# A minibinder for a TSP type-1 domain of mouse thrombospondin type-1 domain-containing protein 7B

Target sequence: DCKLSDWSSWGSCSSSCGIGVRIRSKWLKEKPYSGGRPCPKLDLKNQVHEAVPCYSECDQYSWVVEHWSPCKINNELRSPRCGRGTQSRRIRCVSTADREGGAVNRSLCNQDDAPQETQACSLLCP

Starting binder sequence: STRKMRRFFLFLAAQLLEELKKNPGEKAFRRAEKIGEKEARRRGLDEKGINRAFIRRFLREFYRLNRPYREKVVESERRLRQ

A model of the two together, with the target as the first chain:
Amino acid sequence: DCKLSDWSSWGSCSSSCGIGVRIRSKWLKEKPYSGGRPCPKLDLKNQVHEAVPCYSECDQYSWVVEHWSPCKINNELRSPRCGRGTQSRRIRCVSTADREGGAVNRSLCNQDDAPQETQACSLLCP
Amino acid sequence: STRKMRRFFLFLAAQLLEELKKNPGEKAFRRAEKIGEKEARRRGLDEKGINRAFIRRFLREFYRLNRPYREKVVESERRLRQ
Repeated sequence: DCKLSDWSSWGSCSSSCGIGVRIRSKWLKEKPYSGGRPCPKLDLKNQVHEAVPCYSECDQYSWVVEHWSPCKINNELRSPRCGRGTQSRRIRCVSTADREGGAVNRSLCNQDDAPQETQACSLLCP
Repeated sequence: STRKMRRFFLFLAAQLLEELKKNPGEKAFRRAEKIGEKEARRRGLDEKGINRAFIRRFLREFYRLNRPYREKVVESERRLRQ
């Protein structure tokens, strides 16, 4: 008869935030002898896989913002320092458990929640 | 609530995984989308913007983002059925 291993332990959730998948596998240990029960469908590495959905807490990482830069006026060639301009800030993804630690990979934070890094601004003209 | 939405999304993912076991390919997605749309209406979630388009996007993103599942489970089963 075809002999397969026991199932492996479940892998970790593929998603660090939201819905993902956990996979476990088993593999061929012994091919069937002539007349033995055939194996179920196996992949190219002689394995069978099982998958279930899972959920990961999204609040492990969050965006933090630094202060906006001064408003930089769009017309570089003119002396007046008023009117329309642009300002920027840096944003960092940080672990909620270590908010004062260094930035972590940006992909760990929810991209839909990313704060704006630039915005329009103006300075009043006298 | 958040728990109600999480359970629904787990349900959607489970439906896609189940349909892919039966018929890998576009049929699985269409069937899961239809089941999900019906269930969203049953749970009153269509009022919160969970319509057919949202469900389709969720299932496609779920499948796309879970590359190890695609490579190990779905792609292998497709080849065995050829």

The site ran across the target's strands into a neighbouring loop. Helix 1 of the 82-residue binder covered a largely nonpolar patch around target I19 and P53. Helix 3 stretched from target I19 and V21, past H49, to the loop bearing K41, L42 and D43.

All structures and outcomes here were computed, and none was measured. Each mutant was compared with the parent sequence, meaning the best design up to that point.

## T2K+E61R

The mutant under evaluation, T2K+E61R, was a tighter predicted binder than the starting sequence. In helix 3, binder E61 had lacked a stable partner, whereas R61 lay against target Q111 and formed a salt bridge with target D112. Binder position 2 stayed out of contact, so the charge pair was the likelier cause, although it was not tested alone. Both substitutions were carried forward.

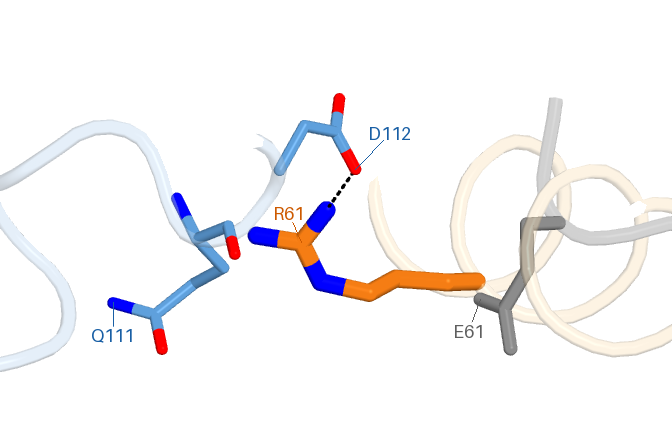
E61R with target Q111 and D112, showing the old side chain in gray, the new in orange and target residues in blue. Only one of the repeated predictions is pictured each time, with dashes for its possible hydrogen bonds; a bond that most other predictions lack is treated as absent in the text.

## F9E+S76N

F9E+S76N versus the parent sequence: the predicted advantage probably lay with the parent, which was kept. Binder N76 hydrogen-bonded to target D43, which serine had only grazed. In helix 1, E9 still met target I19, but setting a carboxylate against that hydrocarbon may have outweighed the new bond.

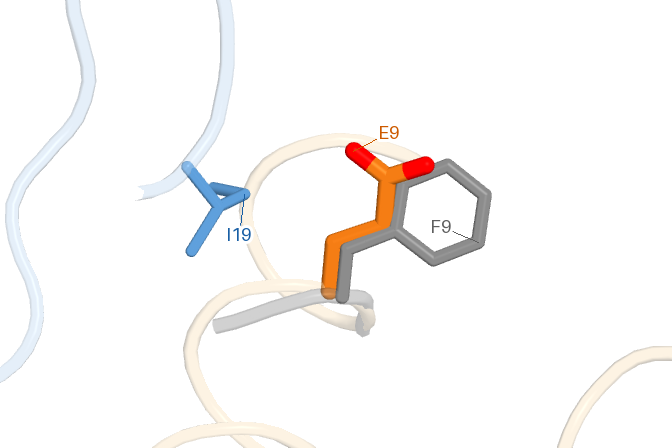
F9E beside target I19.

## R70I

The binder bearing R70I was predicted to engage the target more tightly than the parent sequence did. Arginine had made no lasting contact from this helix 3 position, and isoleucine only brushed target V21. The binder shifted, however: its L17 and Y69 left target A51, with L17 reaching target P53 and Y69 settling against target S14 and I23. The benefit may have come from this reseating. R70I joined the parent sequence.

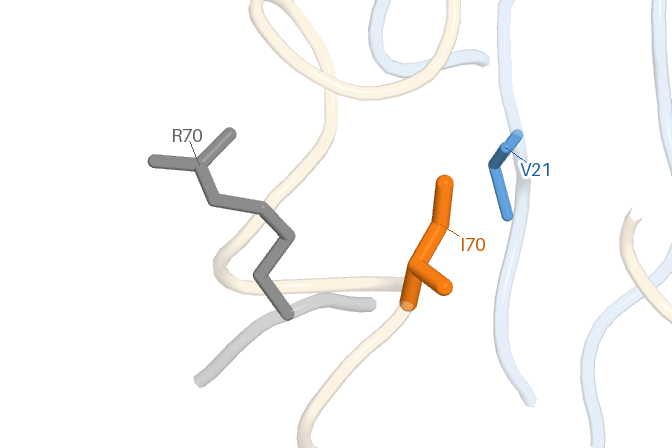
R70I near target V21, with the old binder superimposed on the new pose.

## S76T+Q82N

What S76T+Q82N did to predicted binding was reduce it. In the reseated parent, S76 touched target H49 and hydrogen-bonded to its backbone, while T76 leaned on target V48 instead. At the binder's tip, the shorter N82 lost glutamine's hydrogen bond to target K41. Either loss could have mattered, and neither substitution was kept.

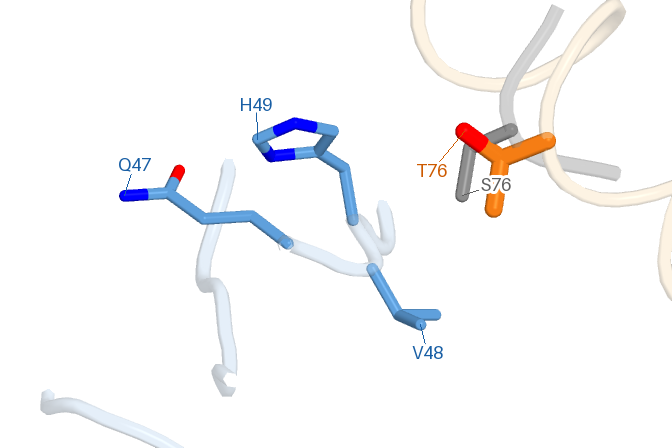
S76T with target Q47, V48 and H49.

## S76T+E77H+R79L

Modelling suggested that S76T+E77H+R79L hindered recognition of the target. This time binder T76 retained the bond to the target H49 backbone, and position 77 remained off the interface. Binder L79 rested on target K41, L42 and D43 but could not reproduce arginine's hydrogen bond to the L42 backbone. Several nonpolar contacts elsewhere also lapsed, leaving no single culprit, and the mutant was set aside.

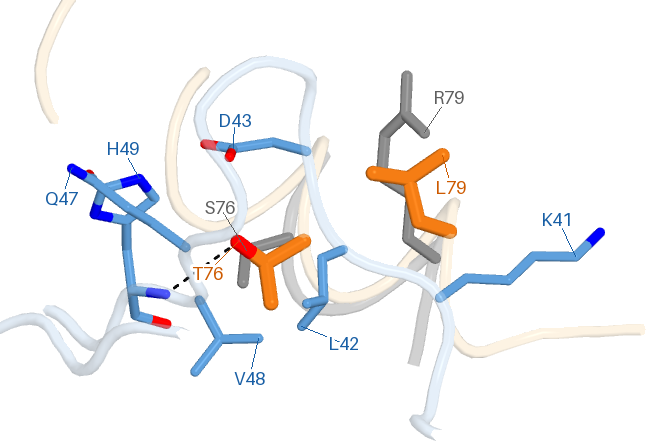
R79L and S76T with target K41 to D43 and Q47 to H49.

## R61Y+R79E

On the computed evidence, R61Y+R79E was a loss for binding. Binder R61 had no stable partner in the current parent's pose, and Y61 found the backbone of target A97. Binder E79 traded arginine's hold on target K41, L42 and D43 for a contact with target L44, perhaps because D43 repelled it. The parent sequence stood.

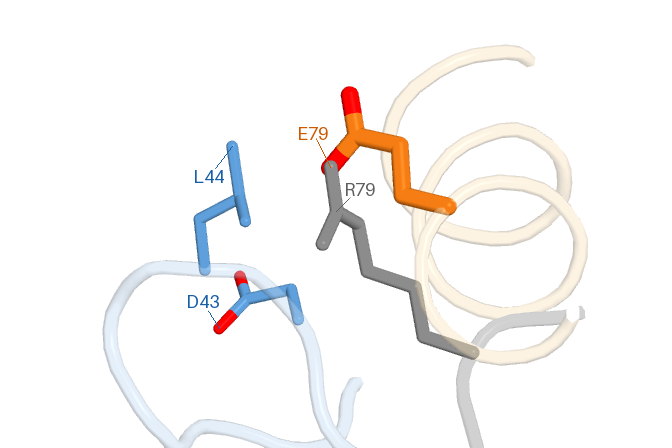
R79E with target D43 and L44, the old binder overlaid on the new pose.

## R43M+R79L+Q82N

The next mutant, R43M+R79L+Q82N, was predicted to bind about as tightly as the parent sequence. Binder position 43, in helix 2, stayed out of contact. L79 again lay along the target loop, and binder N82 bonded to target K41 through its own backbone. Arginine's hydrogen bond at position 79 therefore seemed dispensable, though the mutant was not adopted.

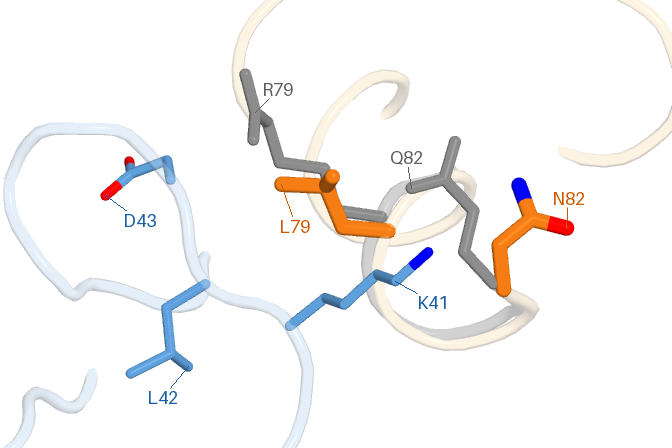
R79L and Q82N with target K41, L42 and D43.

## V73P

V73P versus the parent sequence: the modelled advantage went to the parent. Binder V73 had nestled among target I23, H49, E50 and A51, whereas proline reached only H49 and the pose shifted. Proline lacks the amide hydrogen that a helix needs, so distortion of helix 3 may have compounded the lost packing. Valine was retained.

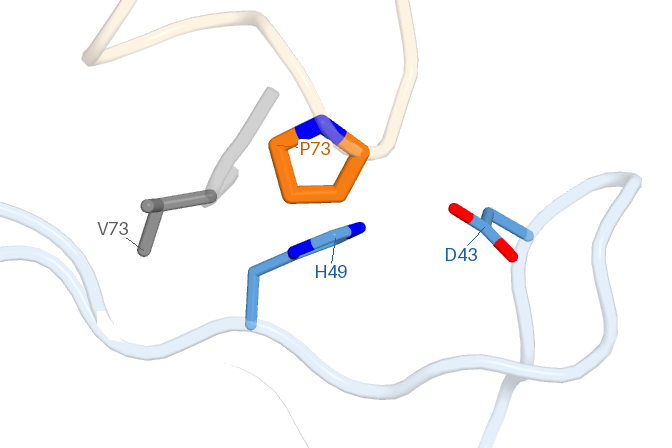
V73P with target D43 and H49, the old binder overlaid on the new pose.

## S76L

The binder bearing S76L probably engaged the target less tightly than the parent sequence, according to the prediction. Leucine, having no hydroxyl, gave up the bond to the target H49 backbone and lay against target K41 and L42. Extra bulk apparently made a poor substitute for that small polar anchor, and serine stayed.

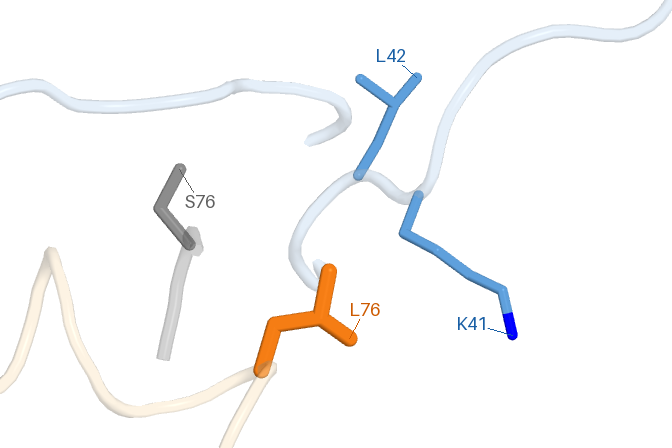
S76L with target K41 and L42, the old binder overlaid on the new pose.

## K72T

What K72T did to predicted binding was essentially nothing. Threonine met target H49 from helix 3 as lysine had, suggesting that this contact did not need a positive charge. The parent sequence was unchanged.

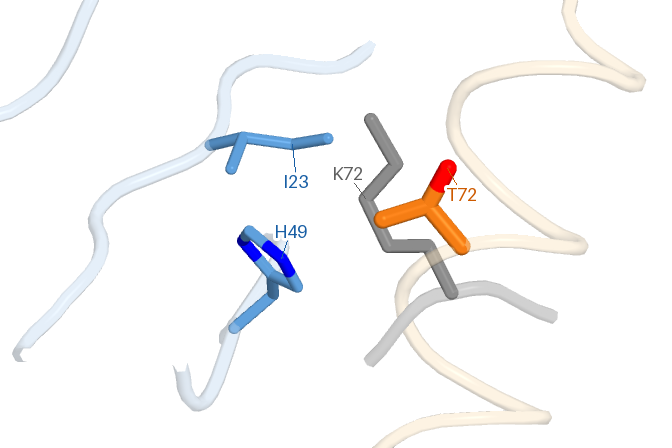
K72T with target I23 and H49.

## A14Y+Y69F

The model suggested that A14Y+Y69F probably hindered recognition. Binder Y14 still touched target P53, and binder F69 kept tyrosine's contacts with target S14, V21 and I23. These contacts did not explain the result, and neither substitution went forward.

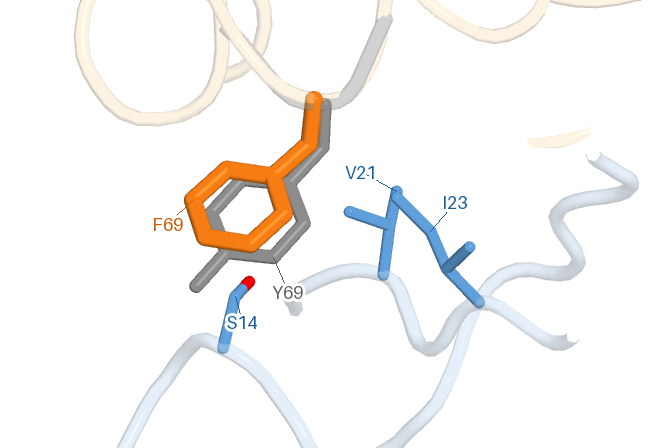
Y69F with target S14, V21 and I23, the old binder overlaid on the new pose.

## F9L+K72L+V73P

F9L+K72L+V73P amounted to a non-event for predicted binding. Binder L9 stayed on target I19, and L72 spanned target I23 and H49. In a shifted pose, binder P73 touched target D43 and made a main-chain hydrogen bond with target H49, while binder S76 lost its own bond there. New contacts, including a salt bridge from binder E75 to target K26, may have offset the proline. The parent sequence was kept.

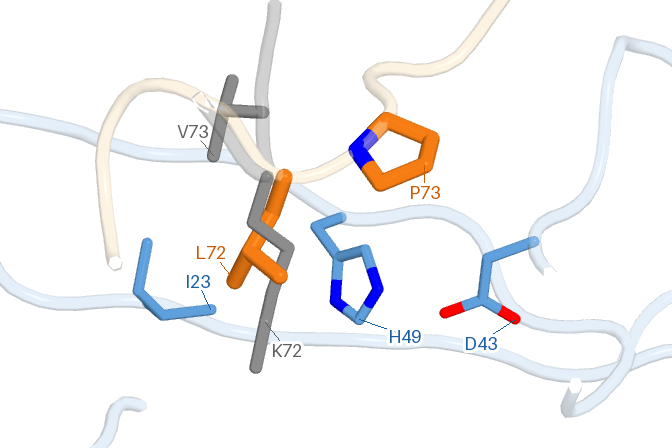
V73P and K72L with target I23, D43 and H49, the old binder overlaid on the new pose.

## L17I+V73P

With L17I+V73P, the result was a looser predicted binder than the parent sequence. In helix 1, L17 had covered target V52 and P53, but the β-branched isoleucine only skimmed target A51 and P53. Binder P73 lost valine's reach to target I23, and binder S76 let go of target H49. Both helices seemed less well seated, and the mutant was dropped.

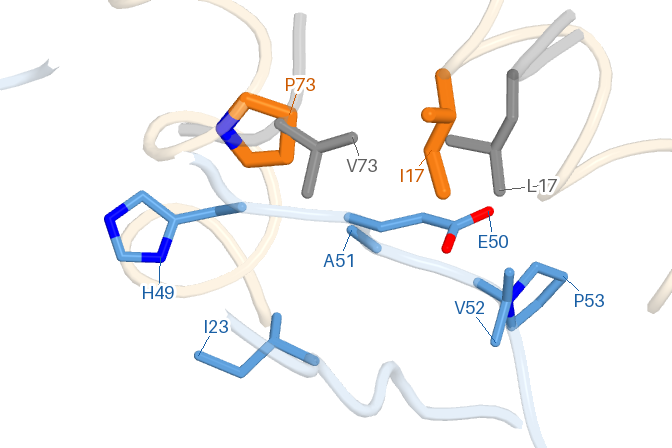
V73P and L17I with target I23 and H49 to P53.

## R79D

R79D versus the parent sequence: the computed advantage belonged to the parent. Aspartate kept none of arginine's contacts with target K41, L42 and D43, and the bond from binder S76 to target H49 also disappeared. Together with the mutant containing R79E, this suggested that an acid was unwelcome near target D43. The substitution was discarded.

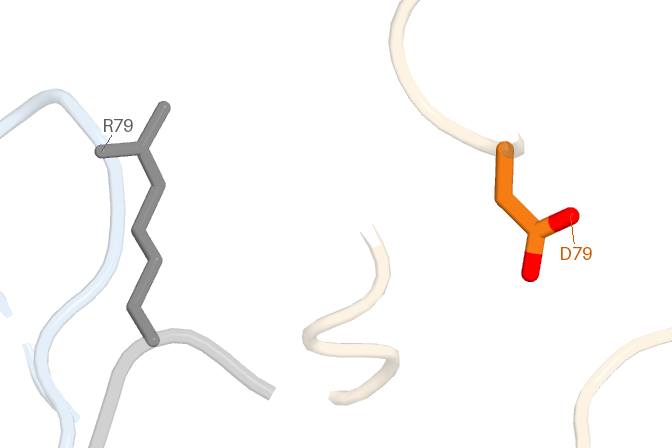
R79D, with the old binder overlaid on the new pose and no target residue near enough to draw.

## F9K

The binder bearing F9K was expected to engage the target about as tightly as the parent sequence. Lysine lay against target I19 as phenylalanine had, presumably using its methylene chain, so an aromatic ring appeared unnecessary. The parent sequence remained in place.

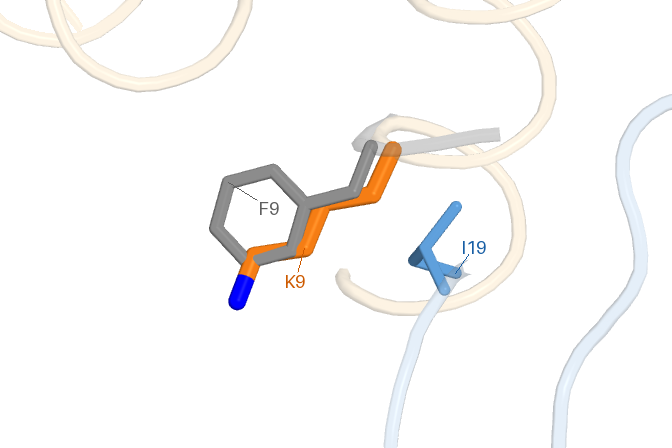
F9K beside target I19.

## L80D

The effect of L80D was to reduce predicted binding. Near the end of helix 3, leucine had rested on target P40 and V48. Aspartate formed a salt bridge with target K41 instead, while binder S76 lost target H49. An exposed ion pair, competing with water, plausibly could not repay those losses. Leucine was retained.

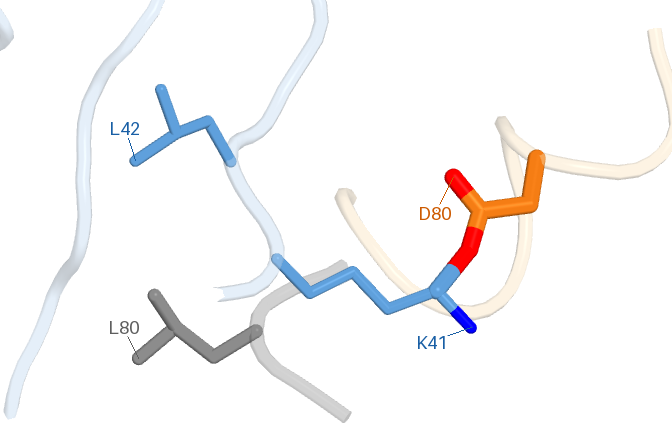
L80D with target K41 and L42, the old binder overlaid on the new pose.

## F9L+K72I+R79L

Modelling suggested that F9L+K72I+R79L enhanced recognition of the target. Each new side chain kept familiar partners: binder L9 met target I19, I72 met target H49, and L79 met target K41 and D43, without arginine's bond to the L42 backbone. Binder R61 also regained target Q111. Aliphatic groups may have fitted these surfaces more economically than long, flexible cations at 72 and 79, but no substitution could be credited alone. All three were carried forward.

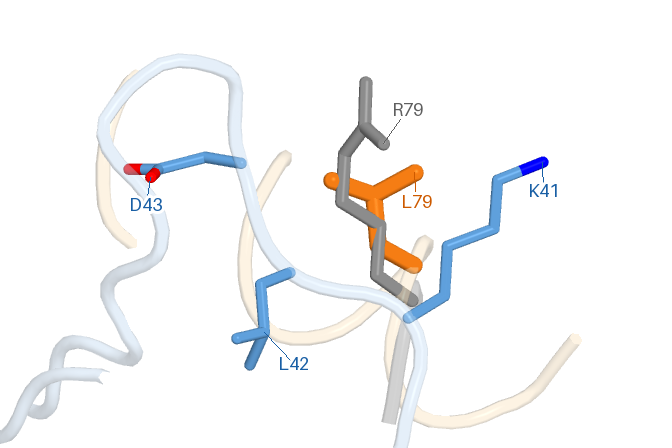
R79L with target K41, L42 and D43.

## The final design and what the target favored

The best design combined T2K+F9L+E61R+R70I+K72I+R79L. It was predicted to bind far better than the start, with moderate confidence in the modelled interface.

Final sequence: SKRKMRRFLLFLAAQLLEELKKNPGEKAFRRAEKIGEKEARRRGLDEKGINRAFIRRFLRRFYRLNRPYIEIVVESERLLRQ

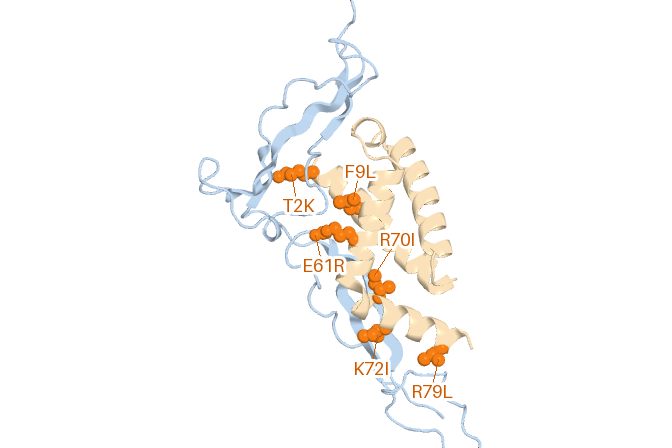
The final complex, with the target in pale blue, the binder in pale orange and side chains that differ from the start as orange spheres.

The predictions favored a mostly nonpolar face. Binder L10, A13, A14, L17, F58 and F62 covered the region around target I19 and P53, and binder Y69 continued across target V21 and I23, although none of these was varied alone. Single substitutions supported valine at binder position 73, between target I23 and H49, and leucine at 80, against target P40 and V48. Binder positions 9, 72 and 79 were more tolerant and did best with aliphatic side chains together, while isoleucine was preferred to arginine at 70.

Polar contacts completed the favored interface: the small binder S76 bonded to the target H49 backbone, N66 to target S14 and Q82 to target K41, while binder R6 and R61 paired with target E57 and D112, respectively. The predictions argued against acids at binder positions 79 and 80, against proline at 73 in most settings, and probably against anything larger than serine at 76.